# A nanobody at the surface of an antibiotic biosynthesis monooxygenase

Let's begin with a phenylalanine. It projects from a helix of our target, an antibiotic biosynthesis monooxygenase from Gammaproteobacteria, with charged residues around it and a strand alongside.

Here is the target: MASFFSGAFTLYAVILRTTVGDLNEEYSEALKRMKTLAFEQYKCLEFYSMMDGSRRIAISYWKNEDDILQWKNNTEHRQIQEKAKNSWYTSYNIQIVDIKREYSYTLPNKQS

And here is the starting nanobody: QVQLVESGGGLVQAGGSLRLSCAASGFTFSIRYMYWYRQAPGKEREWVAAISSGGGDAEYADSVKGRFTISRDNAKNTVYLQMNSLKPEDTAVYYCYVYAFGEYWGQGTQVTVSA

Co-folded model of the target and the binder:
């Protein structure tokens, strides 16, 4: 697997961990809008979100840190963030991660 | 080597439908997000849709929401774009894309929507 690994390869992740209160349709629409902005305008590579009770983990992947900054500074994104902090989140944590290595493997003869 | 090969483009009248396919090889398809982009004449390439590795989460550009559906078959290493209610402004070359140890693009397939 190392034969494809490039020294010029760069990859970042944004990890958001939150505890949320009562959620509604407005929250669901805001989340979809944030994801659409990330992909459509700021070149987000992947965006996963999972819930465990009142806890949510969202992980997004990006080629460079500047795209993350521009996404976070987008006016609509900032307005949604302020609404979330005031209405939906009881706590949150954000980590910006520089991914140093990536490995992939496909198991032989295991399909589907 | 990563390879992406699109097919299914063609000429269709407004209001019609087309289904694009992208056959992928040379990387672990089942763990990667897959994407469709398009480029109309004289315009910059724009994102159309993305689908998570398991196929359970899809996102769409505002201009195609409700009309286009991205899907994937991990057993066949293939991603699809079902395009319904086509409009002349959907006319473009459609590209399959993946980020897997770098960026990879297919050759594109032409979609032309006539009035």

Every structure and binding effect that follows is computed rather than measured. Numbering is sequential along each chain, with no antibody scheme. Each design edits the best one so far, which we'll call the incumbent.

At the outset, binder Tyr33, Tyr35, Trp47, Ala50 and Glu59 surround that phenylalanine, target Phe39.

## Design 1

For binding to the target, Tyr35Arg, Ser53Pro, Glu59Asn and Glu103Arg together are predicted to be roughly neutral. Salt bridges to target Lys35 and Lys63 disappear, and binder position 35 leaves target Phe39. New hydrogen bonds, from Arg35 to the target's Cys44 backbone and from Tyr99 to its Lys63, may compensate. We keep the starting nanobody.

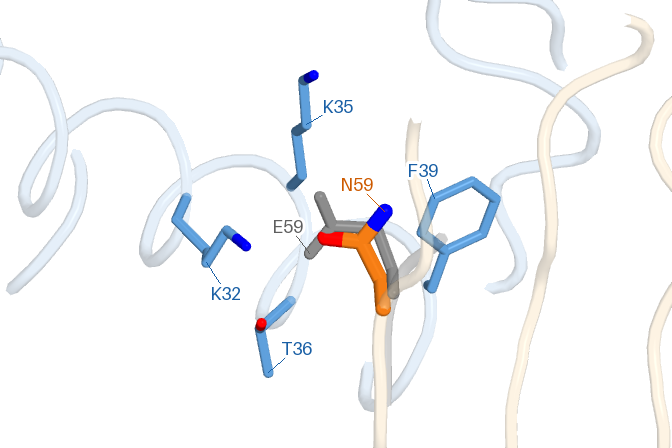
Glu59Asn beside target Lys35 and Phe39, with the old side chain gray, the new one orange and target residues blue. Throughout, dashed lines are the polar contacts of just the one model drawn; the text counts only contacts that most of the models share.

## Design 2

So, Ser53Trp, Asp57Ser and Phe101Gly versus the incumbent: they are predicted to bind about the same. Trp53 only grazes target Tyr48, Ser57 replaces the salt bridge to target Lys35 with a hydrogen bond, and Gly101 abandons target Phe4 and Glu102. The old contacts seem dispensable in this combination, but nothing carries forward.

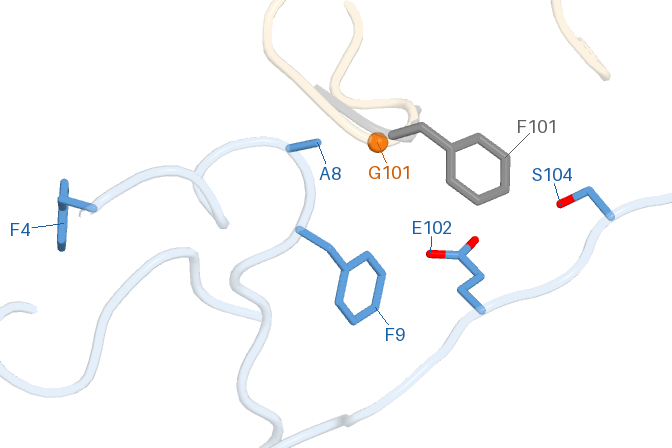
Phe101Gly near target Phe4 and Glu102.

## Design 3

Now the mutant Thr28Ile, Ser53Ile, Gly54Phe and Phe101Met: predicted binding is enhanced. In CDR1, Ile28 trades a hydrogen bond to target Thr106 for packing against target Ser104 and Tyr105. In CDR2, Ile53 and Phe54 both rest on target Tyr48, where serine offered a hydrogen bond and glycine nothing steady. In CDR3, Met101 meets target Phe5 instead of Phe4.

Burying aromatic surface plausibly helps, though we can't credit any single edit. All four enter the incumbent.

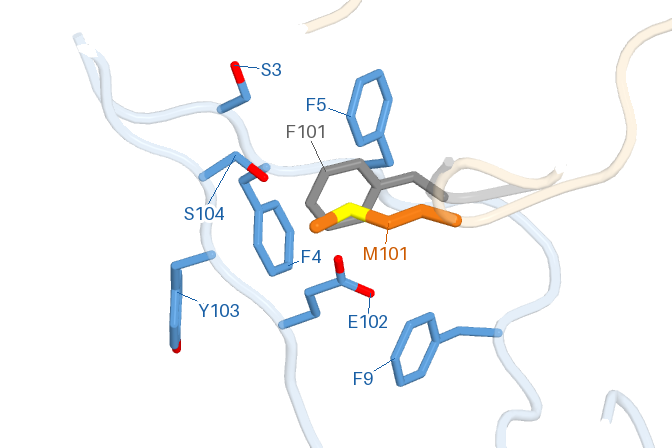
Phe101Met near target Phe4, Phe5 and Glu102.

## Design 4

Where Tyr33Phe, Ile53Val, Asp57Glu and Tyr97Leu are made, predicted affinity falls sharply, and no reliable pose emerges. In the incumbent, CDR1's Tyr33 lies against target Phe39, Glu46 and Tyr48 and hydrogen-bonds to the target's Phe47 backbone. Losing its hydroxyl may contribute.

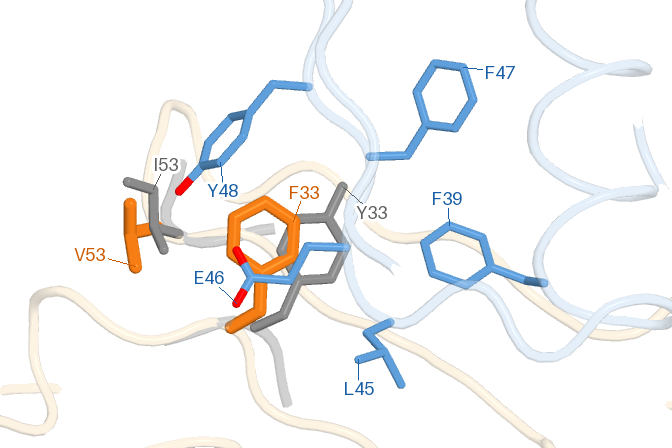
Tyr33Phe and Ile53Val with target Phe39, Phe47 and Tyr48.

## Design 5

For target binding, Tyr33Ser, Tyr35Ser, Phe54Leu and Tyr99Ala are predicted to be very harmful. Four rings that covered target Phe39, Leu45 and Tyr48 give way to smaller side chains. Lost packing is a reasonable guess, although the variant can't be placed with confidence.

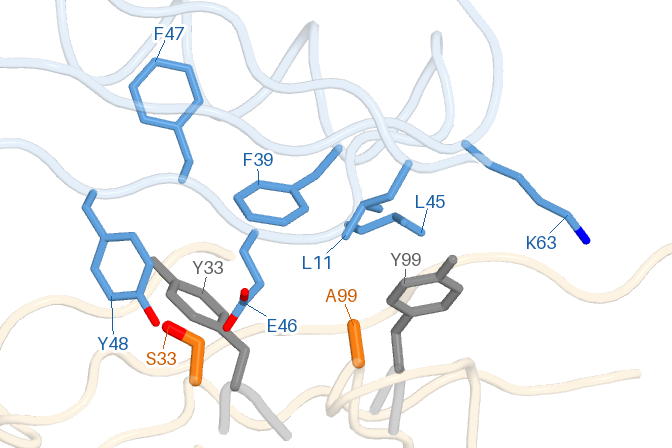
Tyr33Ser and Tyr99Ala among target Phe39, Leu45 and Lys63.

## Design 6

Set Ile31Ala, Tyr33Met, Ile53Thr and Tyr99Glu against the incumbent, and modelled binding is far weaker. With no dependable structure, we can only infer that methionine misses Tyr33's hydrogen bond, and that glutamate poorly replaces a CDR3 ring resting on hydrophobic target Leu45.

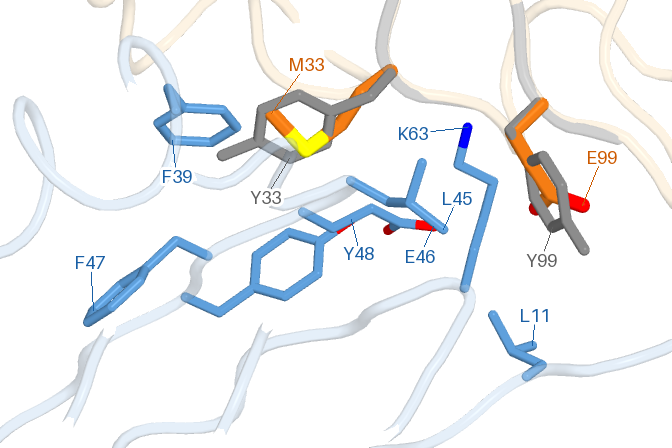
Tyr33Met and Tyr99Glu, laid onto the incumbent's pose, near target Leu45 and Phe47.

## Design 7

Take the mutant Ile28Met, Tyr33Gly, Tyr97Arg and Tyr99Phe: predicted binding is diminished. Met28 loses target Tyr105, and Gly33 gives up the ring's packing, using its backbone to hydrogen-bond with target Glu46 and Tyr48. Arg97 bonds to the target's Leu45 backbone, while Phe99 touches its Leu11 and Leu45. Those contacts may cushion the loss.

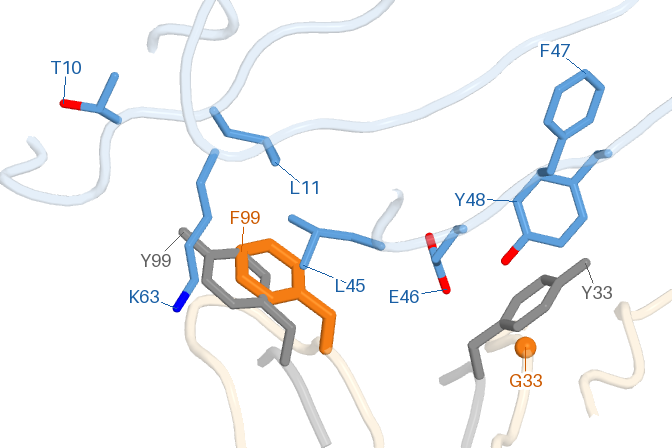
Tyr99Phe and Tyr33Gly with target Leu11, Leu45, Glu46 and Tyr48.

## Design 8

With Ile28Trp, Tyr33Lys and Ser52Ile, the binder's computed affinity drops steeply. Lysine puts a flexible, charged chain where a flat ring met target Phe39, and the other edits add bulk near target Tyr105 and Tyr48. Any of these could hurt; the pose is too uncertain to tell.

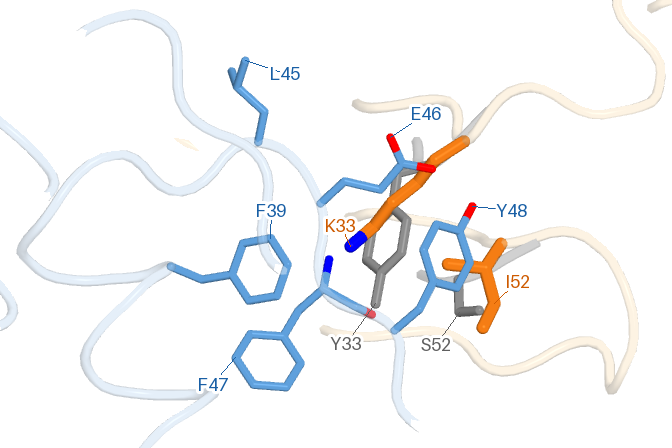
Tyr33Lys and Ser52Ile beside target Phe39, Glu46 and Tyr48.

## Design 9

For binding, Tyr35Glu, Phe54Tyr, Glu59Lys and Tyr99Thr are predicted to be severely damaging. The incumbent's Glu59 forms salt bridges with target Lys32 and Lys35, so lysine there probably brings repulsion. Two rings also vanish from beside target Leu45. We have no trustworthy pose to check either idea.

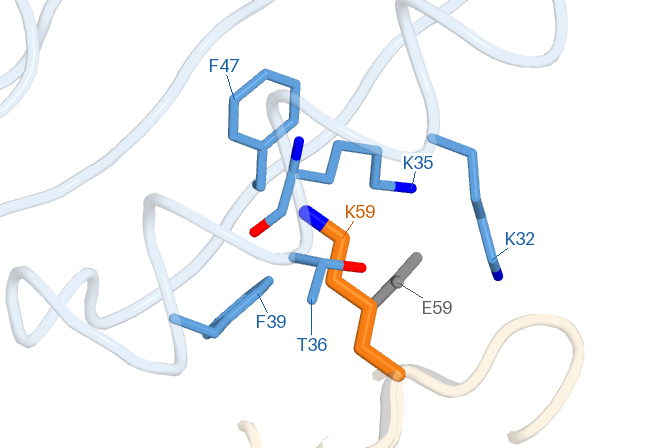
Glu59Lys, placed on the incumbent's pose, near target Lys32, Lys35 and Phe39.

## Design 10

So, Ile31Asn, Arg32Asn and Met101Leu versus the incumbent: the variant is expected to bind far more weakly. Neutral Asn32 can't keep arginine's salt bridge to target Glu102, which binder Met101 also touched. The variant's placement is unresolved, and these contacts don't explain so large a drop.

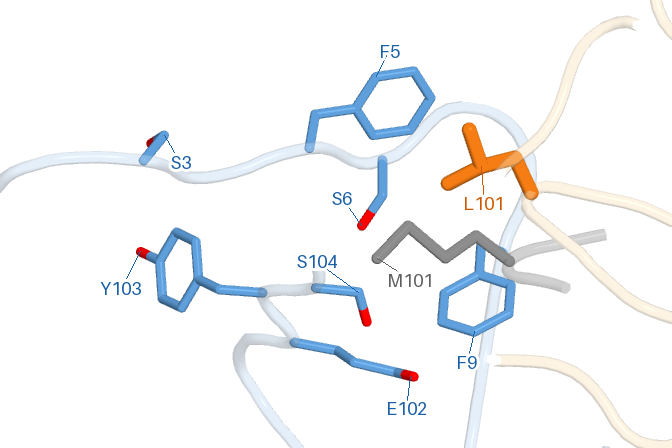
Met101Leu near target Phe5, Phe9 and Glu102.

## Design 11

In the mutant Ser30Gly, Ile53Arg, Tyr99Phe and Met101Gly, predicted binding is greatly diminished. Arg53 gains a salt bridge to target Glu46, but binder positions 53 and 54 both stop covering target Tyr48. Gly101 retains only glancing contacts, while Phe99 stays on target Leu45. One new charge pair apparently can't repay the lost packing.

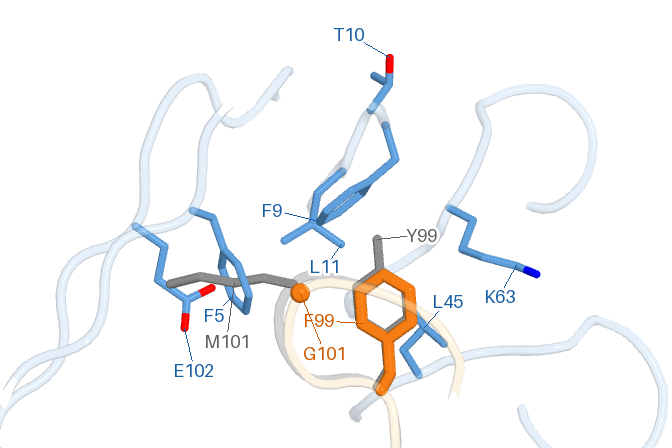
Tyr99Phe and Met101Gly with target Phe5, Leu45 and Glu102.

## Design 12

Where Arg32Phe, Tyr35Leu and Ala100Val are made, predicted affinity climbs substantially. Leu35 keeps target Phe39 but releases target Leu45, backbone hydrogen bond included. Binder Tyr97 now packs against that leucine, and Tyr33 against target Phe47. Phe32 loses the salt bridge to target Glu102, and Val100 makes no lasting contact.

Perhaps the smaller Leu35 lets neighbouring rings settle closer, though it isn't tested alone. This becomes the incumbent.

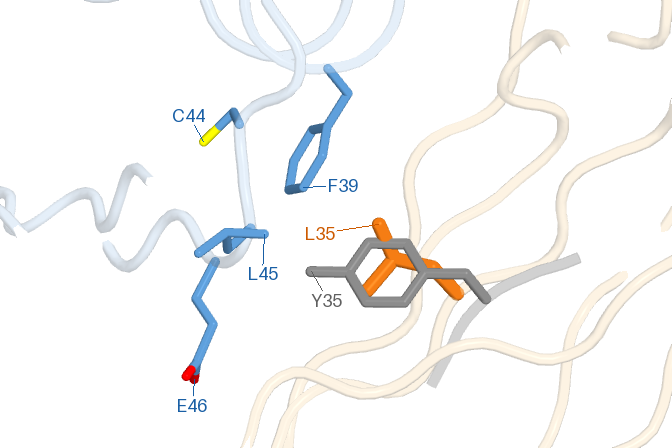
Tyr35Leu beside target Phe39 and Leu45.

## Design 13

For binding to the target, Phe32Ser, Tyr33Arg, Glu59Asp and Tyr99Asp are computed to be strongly detrimental. Charges replace one ring lying against target Phe39 and Phe47 and another against target Leu11 and Leu45. Burying charge there is probably costly, but we get no credible pose to inspect.

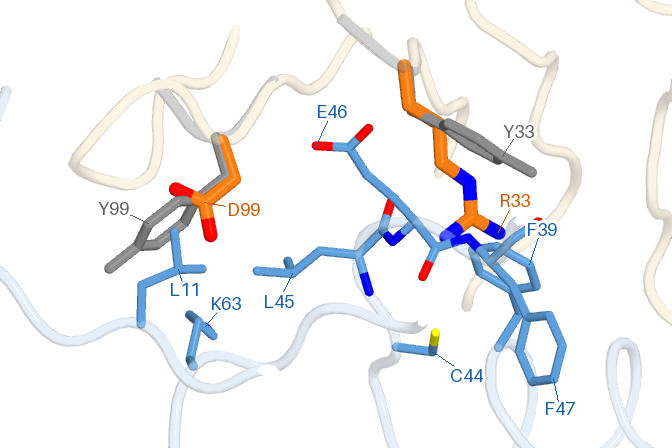
Tyr33Arg and Tyr99Asp, overlaid on the incumbent's pose, near target Leu11, Phe39 and Leu45.

## Design 14

Compare Ala50Leu, Met101Trp and Tyr104Val with the incumbent: predicted binding is much weaker. Binder Ala50 sits against target Phe39 and Met101 against target Phe9 and Glu102, so larger residues may crowd them. Tyr104 has no steady target contact but might support its own loop. Without a reliable pose, these remain guesses.

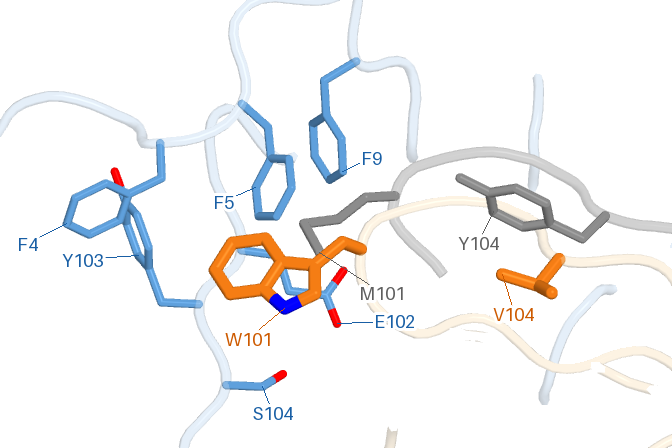
Met101Trp and Tyr104Val with target Phe9 and Glu102.

## Design 15

Consider the mutant Ile31Leu, Phe32Arg, Glu59Thr and Val100Ala: modelled binding is enhanced. Arg32 recovers its salt bridge with target Glu102. Thr59 gives up the bridge to target Lys35 but nestles against that helix's Lys35, Thr36 and Phe39, which may suit a short, branched side chain. Binder positions 31 and 100 still make no stable contact.

We carry all four edits forward without knowing each one's share. Two are reversions, leaving only Leu35 from design 12.

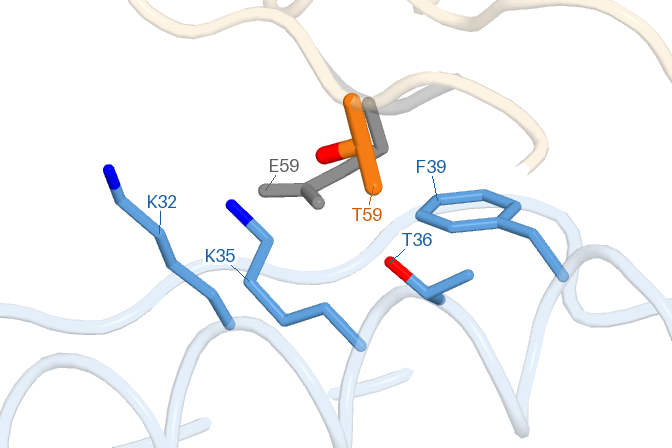
Glu59Thr beside target Lys35, Thr36 and Phe39.

## Design 16

Make Arg32Thr, Tyr33Phe, Ile53Thr and Tyr99Gly, and predicted affinity plunges. The binder loses its salt bridge to target Glu102, its hydrogen bonds to the target backbone at Phe47 and Thr10, and Tyr99's packing. It also shifts, with Phe54 and Met101 leaving their partners, which suggests that these contacts support one another.

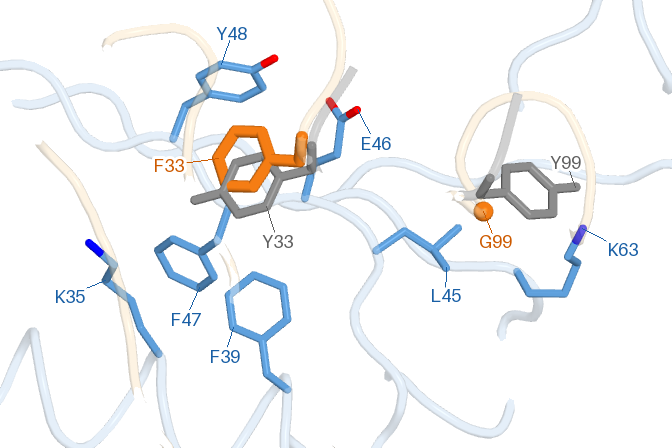
Tyr33Phe and Tyr99Gly among target Phe39, Leu45 and Phe47.

## Design 17

For target binding, Tyr33Phe, Leu35Arg, Tyr97His and Tyr99Trp are predicted to be harmful. Phe33 and Trp99 preserve the ring packing but lose the hydrogen bonds to target Phe47 and Thr10. Arg35 leaves target Phe39 for target Leu45, which His97 hardly reaches. Aromatic bulk may do only part of these tyrosines' job.

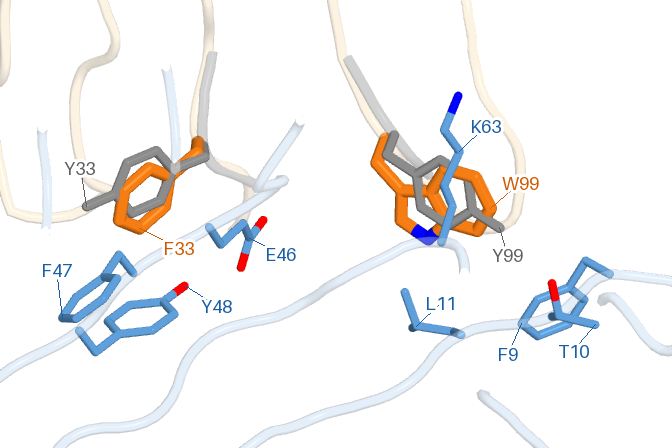
Tyr33Phe and Tyr99Trp with target Phe9, Thr10 and Phe47.

## What this target wants

The best design overall is design 15: QVQLVESGGGLVQAGGSLRLSCAASGFIFSLRYMLWYRQAPGKEREWVAAISIFGGDATYADSVKGRFTISRDNAKNTVYLQMNSLKPEDTAVYYCYVYAMGEYWGQGTQVTVSA

It carries Thr28Ile, Ile31Leu, Tyr35Leu, Ser53Ile, Gly54Phe, Glu59Thr and Phe101Met, and is predicted to bind far better than the start, with a confidently modelled interface.

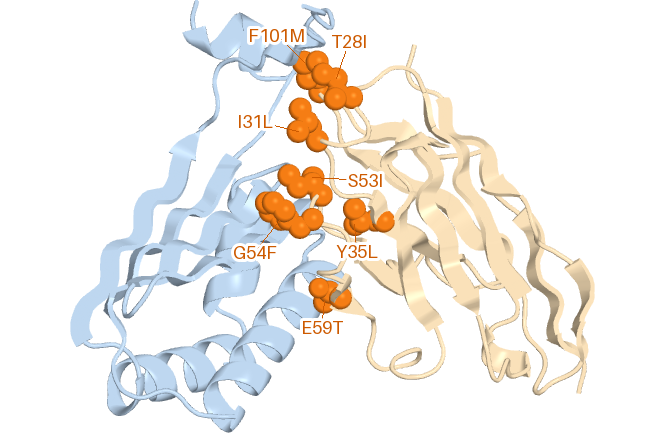
The final complex, target pale blue and binder pale orange, with side chains that differ from the start as orange spheres.

The predictions favor tyrosines at binder positions 33 and 99, where they both pack and hydrogen-bond to the target backbone. Every design replacing either fares worse, though always with other edits aboard.

Around target Phe39, they favor compact Leu35, Ala50 and Thr59 alongside framework Trp47. Hydrophobic side chains suit the strands, with Ile53 and Phe54 over target Tyr48 and Ile28 against target Tyr105. Binder Arg32, Asp57, Asp62 and Glu103 pair with target Glu102, Lys35, Arg33 and Lys63, respectively, although several salt bridges appear negotiable.

Finally, the predictions argue against charged or tiny residues at binder positions 33 and 99 and, more tentatively, against lysine at 59, extra bulk at 50, or uncovering target Tyr48 to gain a charge pair.